A greasy surface interrupted by charges poses a chemical problem: how does a binder cover the hydrocarbon without stranding a polar group away from water? This site on the bacterial ribosomal silencing factor RsfS mixes the two across strands, loops and helices. The binder is a nanobody, numbered sequentially rather than by an antibody scheme. Every structure and outcome here is computed, with no affinity measurement behind it.

The target sequence: MDYFADQVPNRGIEELEQLAIDVARHLDELKADRIVVLRVREMIHISSFFILASGRSSRQVRMMGDSAERFLKPMHLPRLGFHGRDDARWFCLDHGEIVLHLFEQEAREYYDLENLWARAPRVEIEFRSSTISSEPEDAA

The starting nanobody: QVQLQESGGGLVQPGGSLRLSCAASGTTFSDMAVGWYRQAPGKERELVASIITGRITNYAESVEGRFTISRDNVKNTLYLQMNSLKPEDTAMYYCRDIGRNSWGQGTQVTVSS

Backbone model:
């Protein structure tokens, strides 16, 4: 029985890219804005993809990060750490090969970190839902 | 609150080396993002090097291959090793805990013959 060979998937860049796309689509379903997937392996070597997204409030950013973590849990991509959940102006989830950077909208420009990765290729993503419904007017 | 104190600046000849240090106190450096910035007279402040998530290093193109950022979590200190210095590297250098948006006072680096 060779079931031990299936414990930890050995992922190539193409499989990691698809996983990053799936996470980005999950964030889109949560109504995140300005979702960007960067291929950073050629710049950084110890991580393959960064996923950047914005939420309209700290509460939404926190929810987006908690949901993304739950989404990634069955994918056997170990979490190395997370930062900034309580404040949620910049909530970072480090899963090694994939790192999420979730920002409250104003914080994304304030930290001015996206320019560090300006040379990284962007993964083209077609989202299934365009903006199809109006948001609640009284979002807290 | 984190309080940051830079040291290690000075006058050095072109081609020389300096090691900048930034000691943090009050609390530990953020694991989210820390970095070094510089500002030359009459120019905008620019990011020179950073460590993201405690493990990912990034460099401005102008210093890549010459500068090395590192951190020592036991000493709660951020470093910038600067080799092959050029007159264009002359600037005030600032340490920043980016995750906490906290700045040091700066240390002057002057590269001149």
């Amino acid at each position: 029985m060779d079931y031990f060979a299936d414990q930890v998937p050995n992922r190539g860049i193409e499989e990691l890219e698809q996983l990053a796309i799936d996470v980005a689509r999950h964030l889109d379903e949560l109504k995140a804005d300005r979702i960007v997937v960067l291929r950073v392996r050629e710049m950084i070597h110890i991580s393959s993809f960064f996923i950047l997204a914005s939420g309209r409030s700290s509460r939404q950013v926190r929810m987006m990060g908690d949901s993304a973590e739950r989404f990634l849990k069955p994918m056997h991509l170990p979490r190395l750490g997370f930062h900034g959940r309580d404040d949620a102006r910049w909530f970072c989830l480090d899963h090694g090969e994939i790192v999420l950077h979730l920002f409250e909208q104003e914080a994304r420009e304030y930290y001015d970190l996206e320019n560090l990765w300006a040379r990284a290729p962007r993964v083209e993503i077609e989202f299934r839902s365009s903006t199809i419904s109006s948001e609640p007017e009284d979002a807290a | 609150q984190v309080q940051l104190q830079e040291s290690g600046g000075g006058l050095v000849q072109p081609g020389g080396s300096l090691r900048l240090s930034c000691a943090a106190s009050g609390t530990t450096f953020s694991d989210m993002a820390v970095g070094w910035y510089r500002q030359a007279p009459g120019k905008e402040r620019e990011l020179v090097a950073s460590i993201i998530t405690g493990r990912i290093t990034n460099y401005a193109e102008s210093v890549e291959g010459r500068f090395t950022i590192s951190r020592d979590n036991v000493k709660n200190t951020l470093y910038l090793q600067m080799n092959s210095l050029k007159p264009e590297d002359t600037a005030m250098y600032y340490c920043r805990d980016i995750g906490r948006n906290s700045w040091g006072q700066g240390t002057q680096v002057t590269v001149s013959s």

Each variant swaps binder residues in the incumbent, the best design so far, and is compared with it.

M32 in CDR1 rests against the target's H83 and W90. Is M32→I worth keeping? No, predicted binding declines. Isoleucine holds both contacts and adds the target's C92, so the contacts do not explain the loss. Its branched shape may fit less comfortably than flexible methionine.

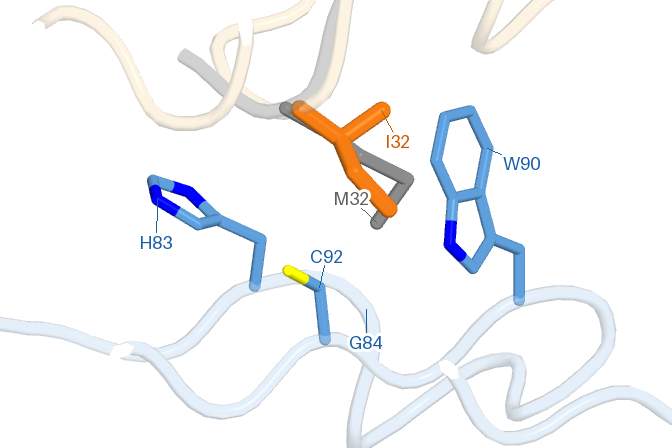
M32→I beside target H83, W90 and C92, with the old side chain gray, the new one orange and target residues blue. Each close-up shows one of several predicted models, with close polar atoms joined by dashes; the text goes by what most predictions agree on, which may be fewer bonds.

Besides M32 on that patch, S50 in CDR2 grazes the target's L116, and G99 in CDR3 grazes its Y111. How does M32→R + S50→R + G99→L affect the favourability of binding? It is predicted to fall, and no reliable complex emerges. Burying new charges could be costly, but the swaps cannot be judged separately.

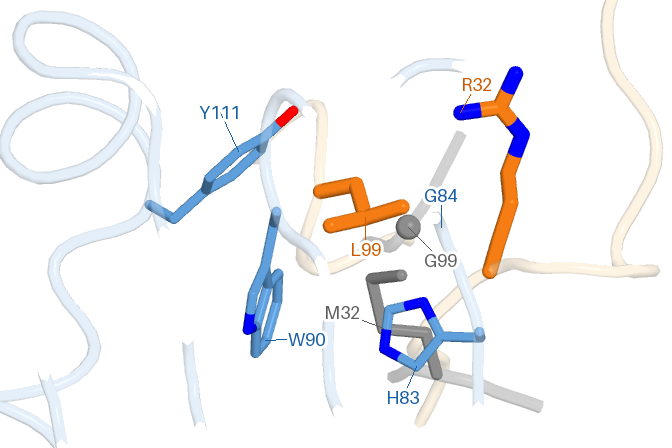
G99→L and M32→R near target H83, W90 and Y111.

In CDR2, T53 hydrogen-bonds to the target's D94, while I56 nestles against its I44, I46 and F50. With M32 still on the target's H83 and W90, should we expect M32→P + T53→G + I56→L to change binding? Yes, for the worse in the prediction, with the binder's placement uncertain. Glycine removes a side chain and proline constrains the backbone; either might unsettle its loop.

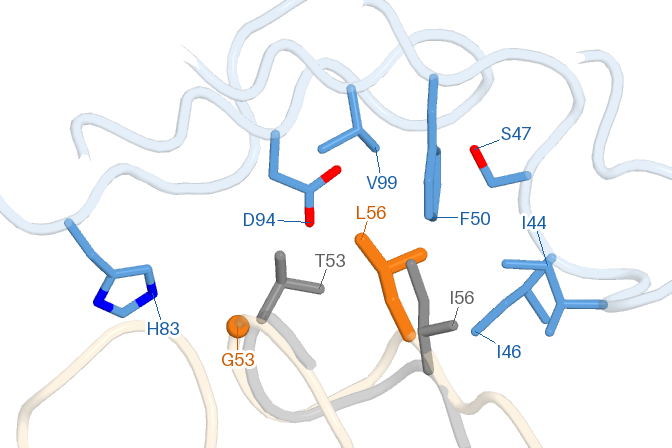
I56→L and T53→G among target I44, I46, F50 and D94.

R96 in CDR3 only brushes the target's Y110 and Y111, as S50 does its L116, while T53 bonds to its D94. Is S50→Y + T53→H + R96→M likely to hurt? Yes, predicted binding drops sharply, leaving no dependable structure. Rings replacing small residues may crowd the interface, though no single swap can be blamed.

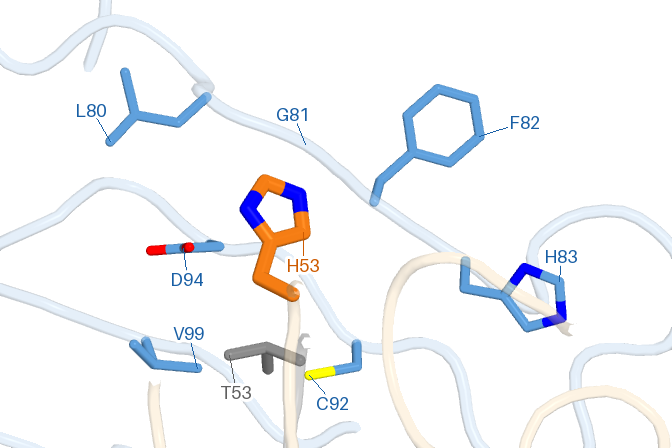
T53→H near target H83, C92 and D94.

N58 in CDR2 lies at the fringe of the target's I44, L116 and W117. Would N58→L be worth adopting? Yes, predicted binding improves. Leucine settles against these residues, and a nonpolar side chain probably suits them better than an amide. The gain comes despite a lost salt bridge between binder E61 and target R119. This variant becomes the incumbent.

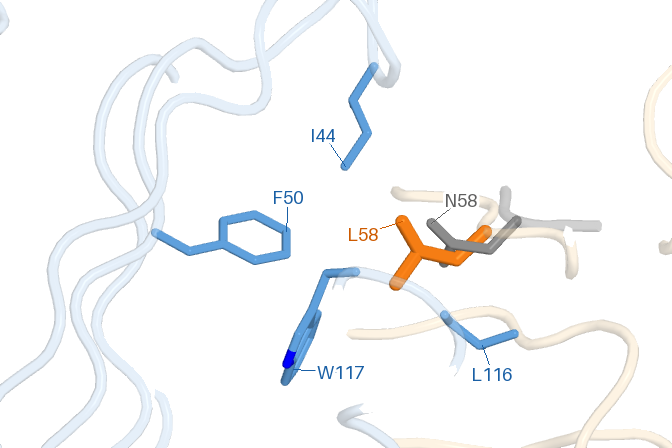
N58→L beside target I44, L116 and W117.

T53 now leans on the target's H83 while still bonding to its D94. What does T53→N do to the favourability of binding? The computed value falls steeply, and no trustworthy arrangement is found. Asparagine can also donate a hydrogen bond, so that ability alone seems insufficient; threonine's compact, branched shape may matter.

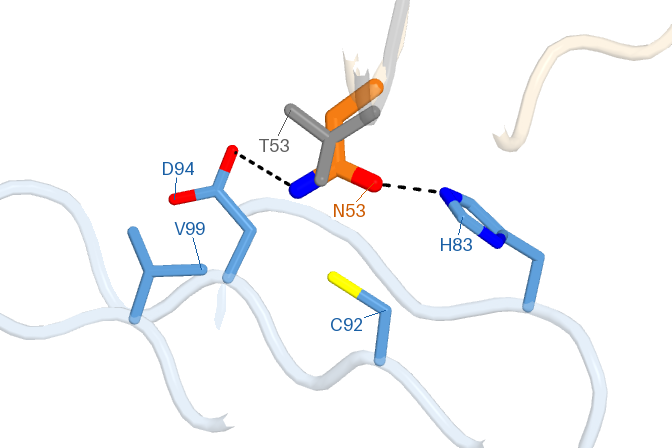
T53→N beside target H83, C92 and D94.

L58 covers the target's I44, L116 and W117. Should L58→F leave binding intact or change it? Change it, for the worse in the model. The ring keeps those partners and reaches the target's F50, but binder Y59 loses a backbone hydrogen bond to target R119. The extra bulk may nudge the neighbouring chain aside.

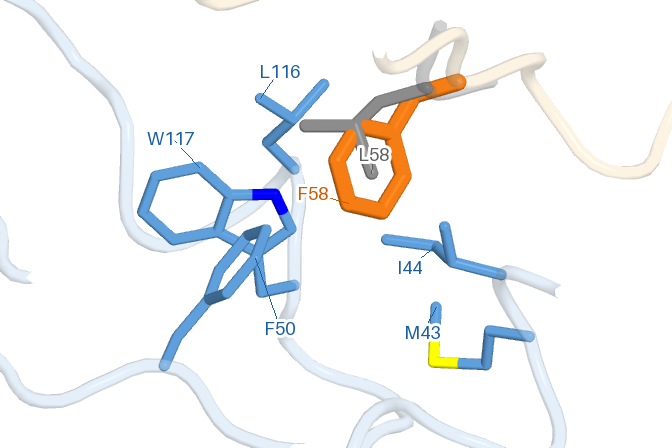
L58→F among target I44, F50, L116 and W117.

T53 remains against the target's H83 and D94. Is T53→Q likely to harm the interaction? Yes, severely, according to a prediction that cannot place the binder with confidence. A longer amide fares like the shorter one, suggesting little room against these target strands.

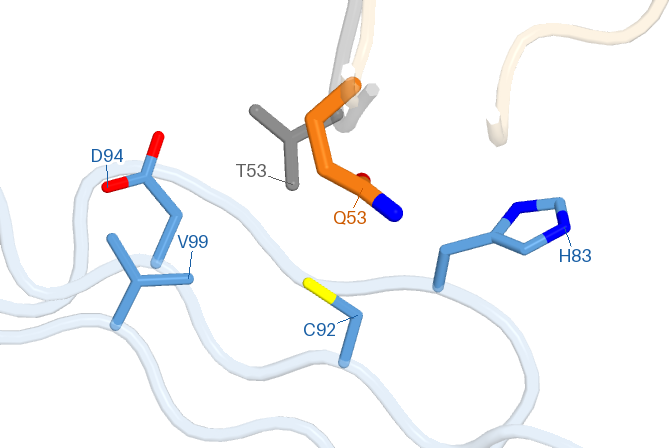
T53→Q near target H83, D94 and V99.

R55 in CDR2 forms a salt bridge with the target's D94, bonds to its G96 backbone and lies along its L80. M32 touches the target's H83 and W90, and T53 its H83 and D94. Is M32→F + T53→K + R55→F worth keeping? No, predicted binding collapses, with no credible complex. Losing the bridge and crowding position 53 are both plausible causes.

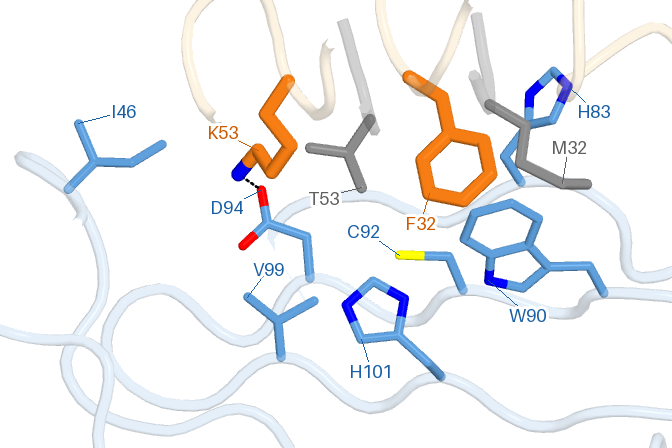
M32→F and T53→K near target H83, W90 and D94.

The hydroxyl-bearing T53 still bonds to the target's D94 beside its H83. How does T53→D affect binding? It becomes far less favourable in the model, and the docking is unresolved. An acid facing another acid probably adds repulsion to any mismatch in shape.

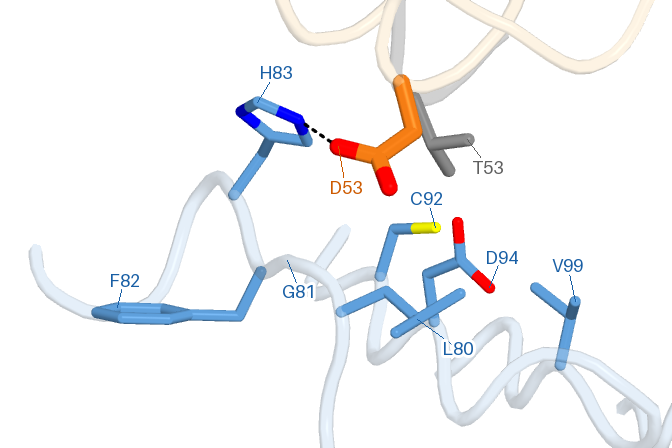
T53→D near target H83, C92 and D94.

R55 engages the target's L80, D94 and G96. Should we expect R55→H to preserve binding or alter it? Alter it, much for the worse by prediction, with no reliable geometry. Histidine is shorter and mostly neutral, so it probably cannot serve both the acid and the backbone.

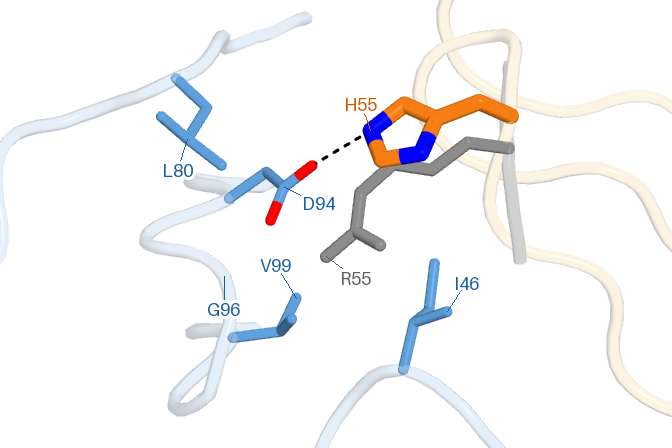
R55→H among target L80, D94 and G96.

G99 makes no lasting contact with the target. Is G99→Y likely to hurt? No, it is predicted to help. Tyrosine lies against the target's W90 and Y111, and binder M32 now reaches the target's C92. A broad ring seems to fill space that glycine leaves empty between aromatic neighbours. The incumbent now carries L58 and Y99.

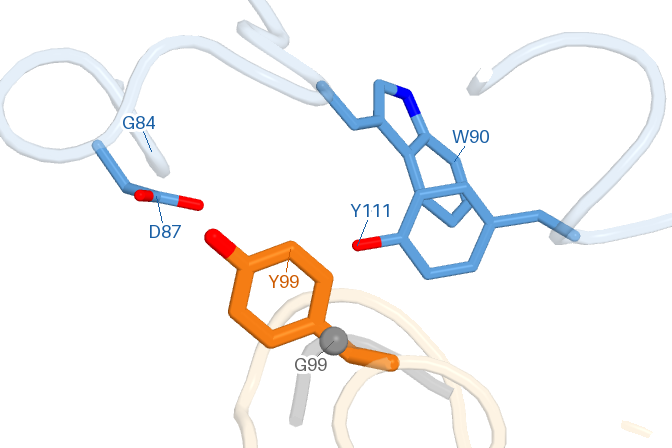
G99→Y near target D87, W90 and Y111.

M32 touches the target's H83, W90 and C92, R55 bridges to its D94, and R96 skims its Y111. Would M32→L + R55→K + R96→E be worth adopting? No, predicted binding declines heavily, and the complex is left uncertain. Lysine keeps the charge without arginine's spread of hydrogen-bond donors, but the charge reversal or the leucine could equally be responsible.

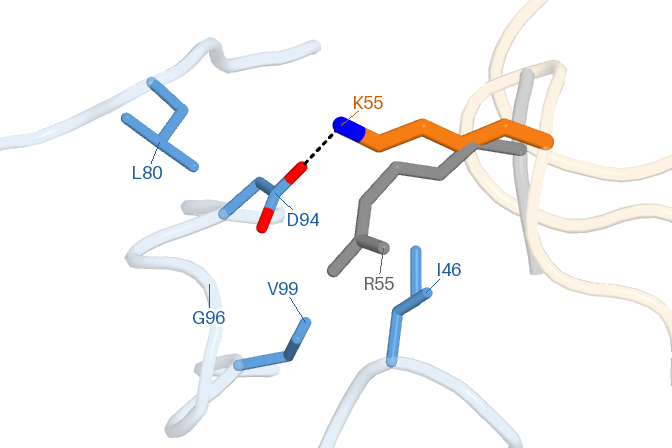
R55→K beside target L80, D94 and G96.

I52 in CDR2 meets the target's W117, L58 its I44, L116 and W117, and Y99 its W90 and Y111. How does I52→V + L58→M + Y99→H affect binding? Its computed favourability goes down. Valine only grazes the target's H101 and W117, while methionine trades the target's L116 for M43 and F50. Histidine gives up the ring packing, although its backbone bonds to the target's Y111 and binder R96 bonds to that residue's backbone. Lost packing may outweigh the new bonds, with each swap's share unknown.

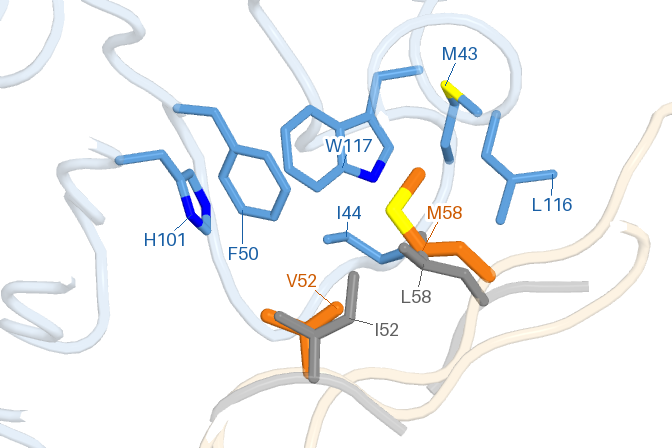
L58→M and I52→V among target M43, I44, F50, L116 and W117.

I56 sits against the target's I44, I46 and F50. Should I56→L leave binding as it is? No, the prediction changes for the worse. Leucine keeps these neighbours and adds the target's V99, but binder L58 slips off the target's L116. Moving the branch point may shift how the loop sits, though the contacts give no firm explanation.

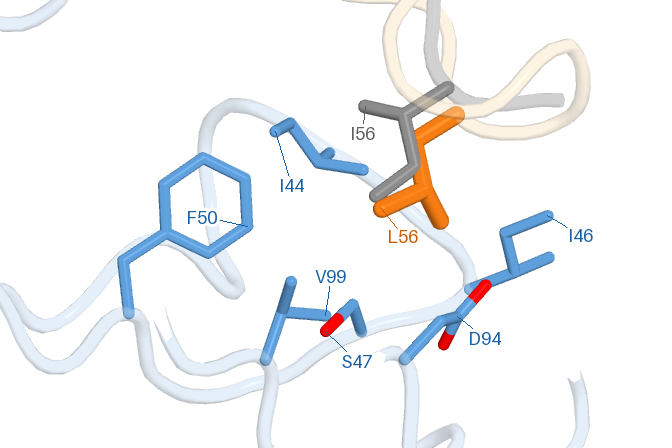
I56→L among target I44, I46, F50 and V99.

A33 in CDR1 touches the target's W90, T53 holds its H83 and D94, and I98 in CDR3 skirts its Y111 and L113. Is A33→L + T53→V + I98→F likely to hurt? No, the model says it helps. Leucine stays on the target's W90, and phenylalanine takes up its L116 as binder L58 leaves it. Valine packs against the target's H83, C92 and D94, with a backbone hydrogen bond to H83. It resembles threonine in shape, suggesting that fit matters more here than the hydroxyl. Credit belongs to the swaps jointly, and all enter the incumbent.

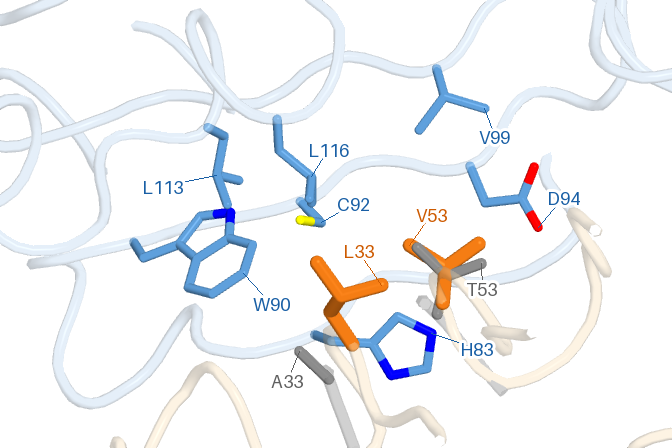
T53→V and A33→L near target H83, W90, C92 and D94.

Y99 now hydrogen-bonds to the target's D87, packs against its W90 and Y111, and bonds to Y111 through its own backbone. Is Y99→M worth keeping? No, predicted binding weakens greatly. Methionine retains only the target's W90, and binder R55 comes away from the target's L80. Tyrosine's ring and hydroxyl together appear to supply what hydrophobicity alone cannot.

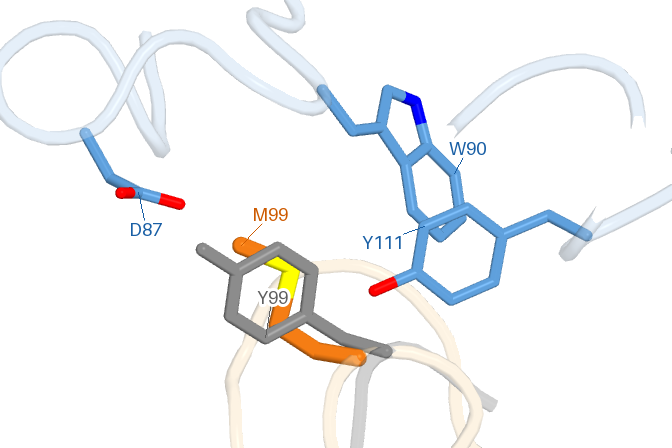
Y99→M beside target D87, W90 and Y111.

The best design is therefore the start with A33→L + T53→V + N58→L + I98→F + G99→Y. Its predicted binding is far better than the start's, with a confidently modelled interface.

The final nanobody: QVQLQESGGGLVQPGGSLRLSCAASGTTFSDMLVGWYRQAPGKERELVASIIVGRITLYAESVEGRFTISRDNVKNTLYLQMNSLKPEDTAMYYCRDFYRNSWGQGTQVTVSS

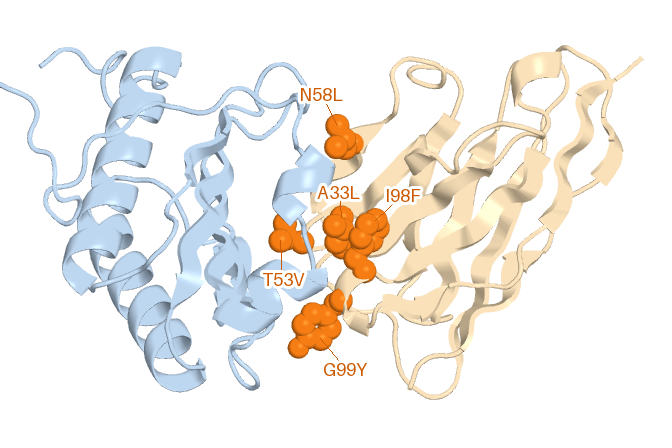
The whole final complex, with the target pale blue, the binder pale orange and the changed side chains as orange spheres.

What, then, does this target want? The predictions favor fitted nonpolar packing with well-placed polar anchors. Binder position 55 wants arginine for the target's D94 and G96 backbone, and position 99 wants tyrosine among its D87, W90 and Y111. Position 53 suits a small side chain branched near the backbone, threonine or valine. Methionine at 32 covers the target's H83, W90 and C92, isoleucine at 56 its I44 and I46, and leucine at 58 ends up against its M43. L33 and F98 add nonpolar cover on the target's W90 and L116, though neither is tested alone.

The predictions argue against amides or an acid at 53, histidine at 55, phenylalanine at 58 and methionine at 99. They also discourage isoleucine at 32 and leucine at 56, where similar chemistry and an added contact still give weaker modelled binding.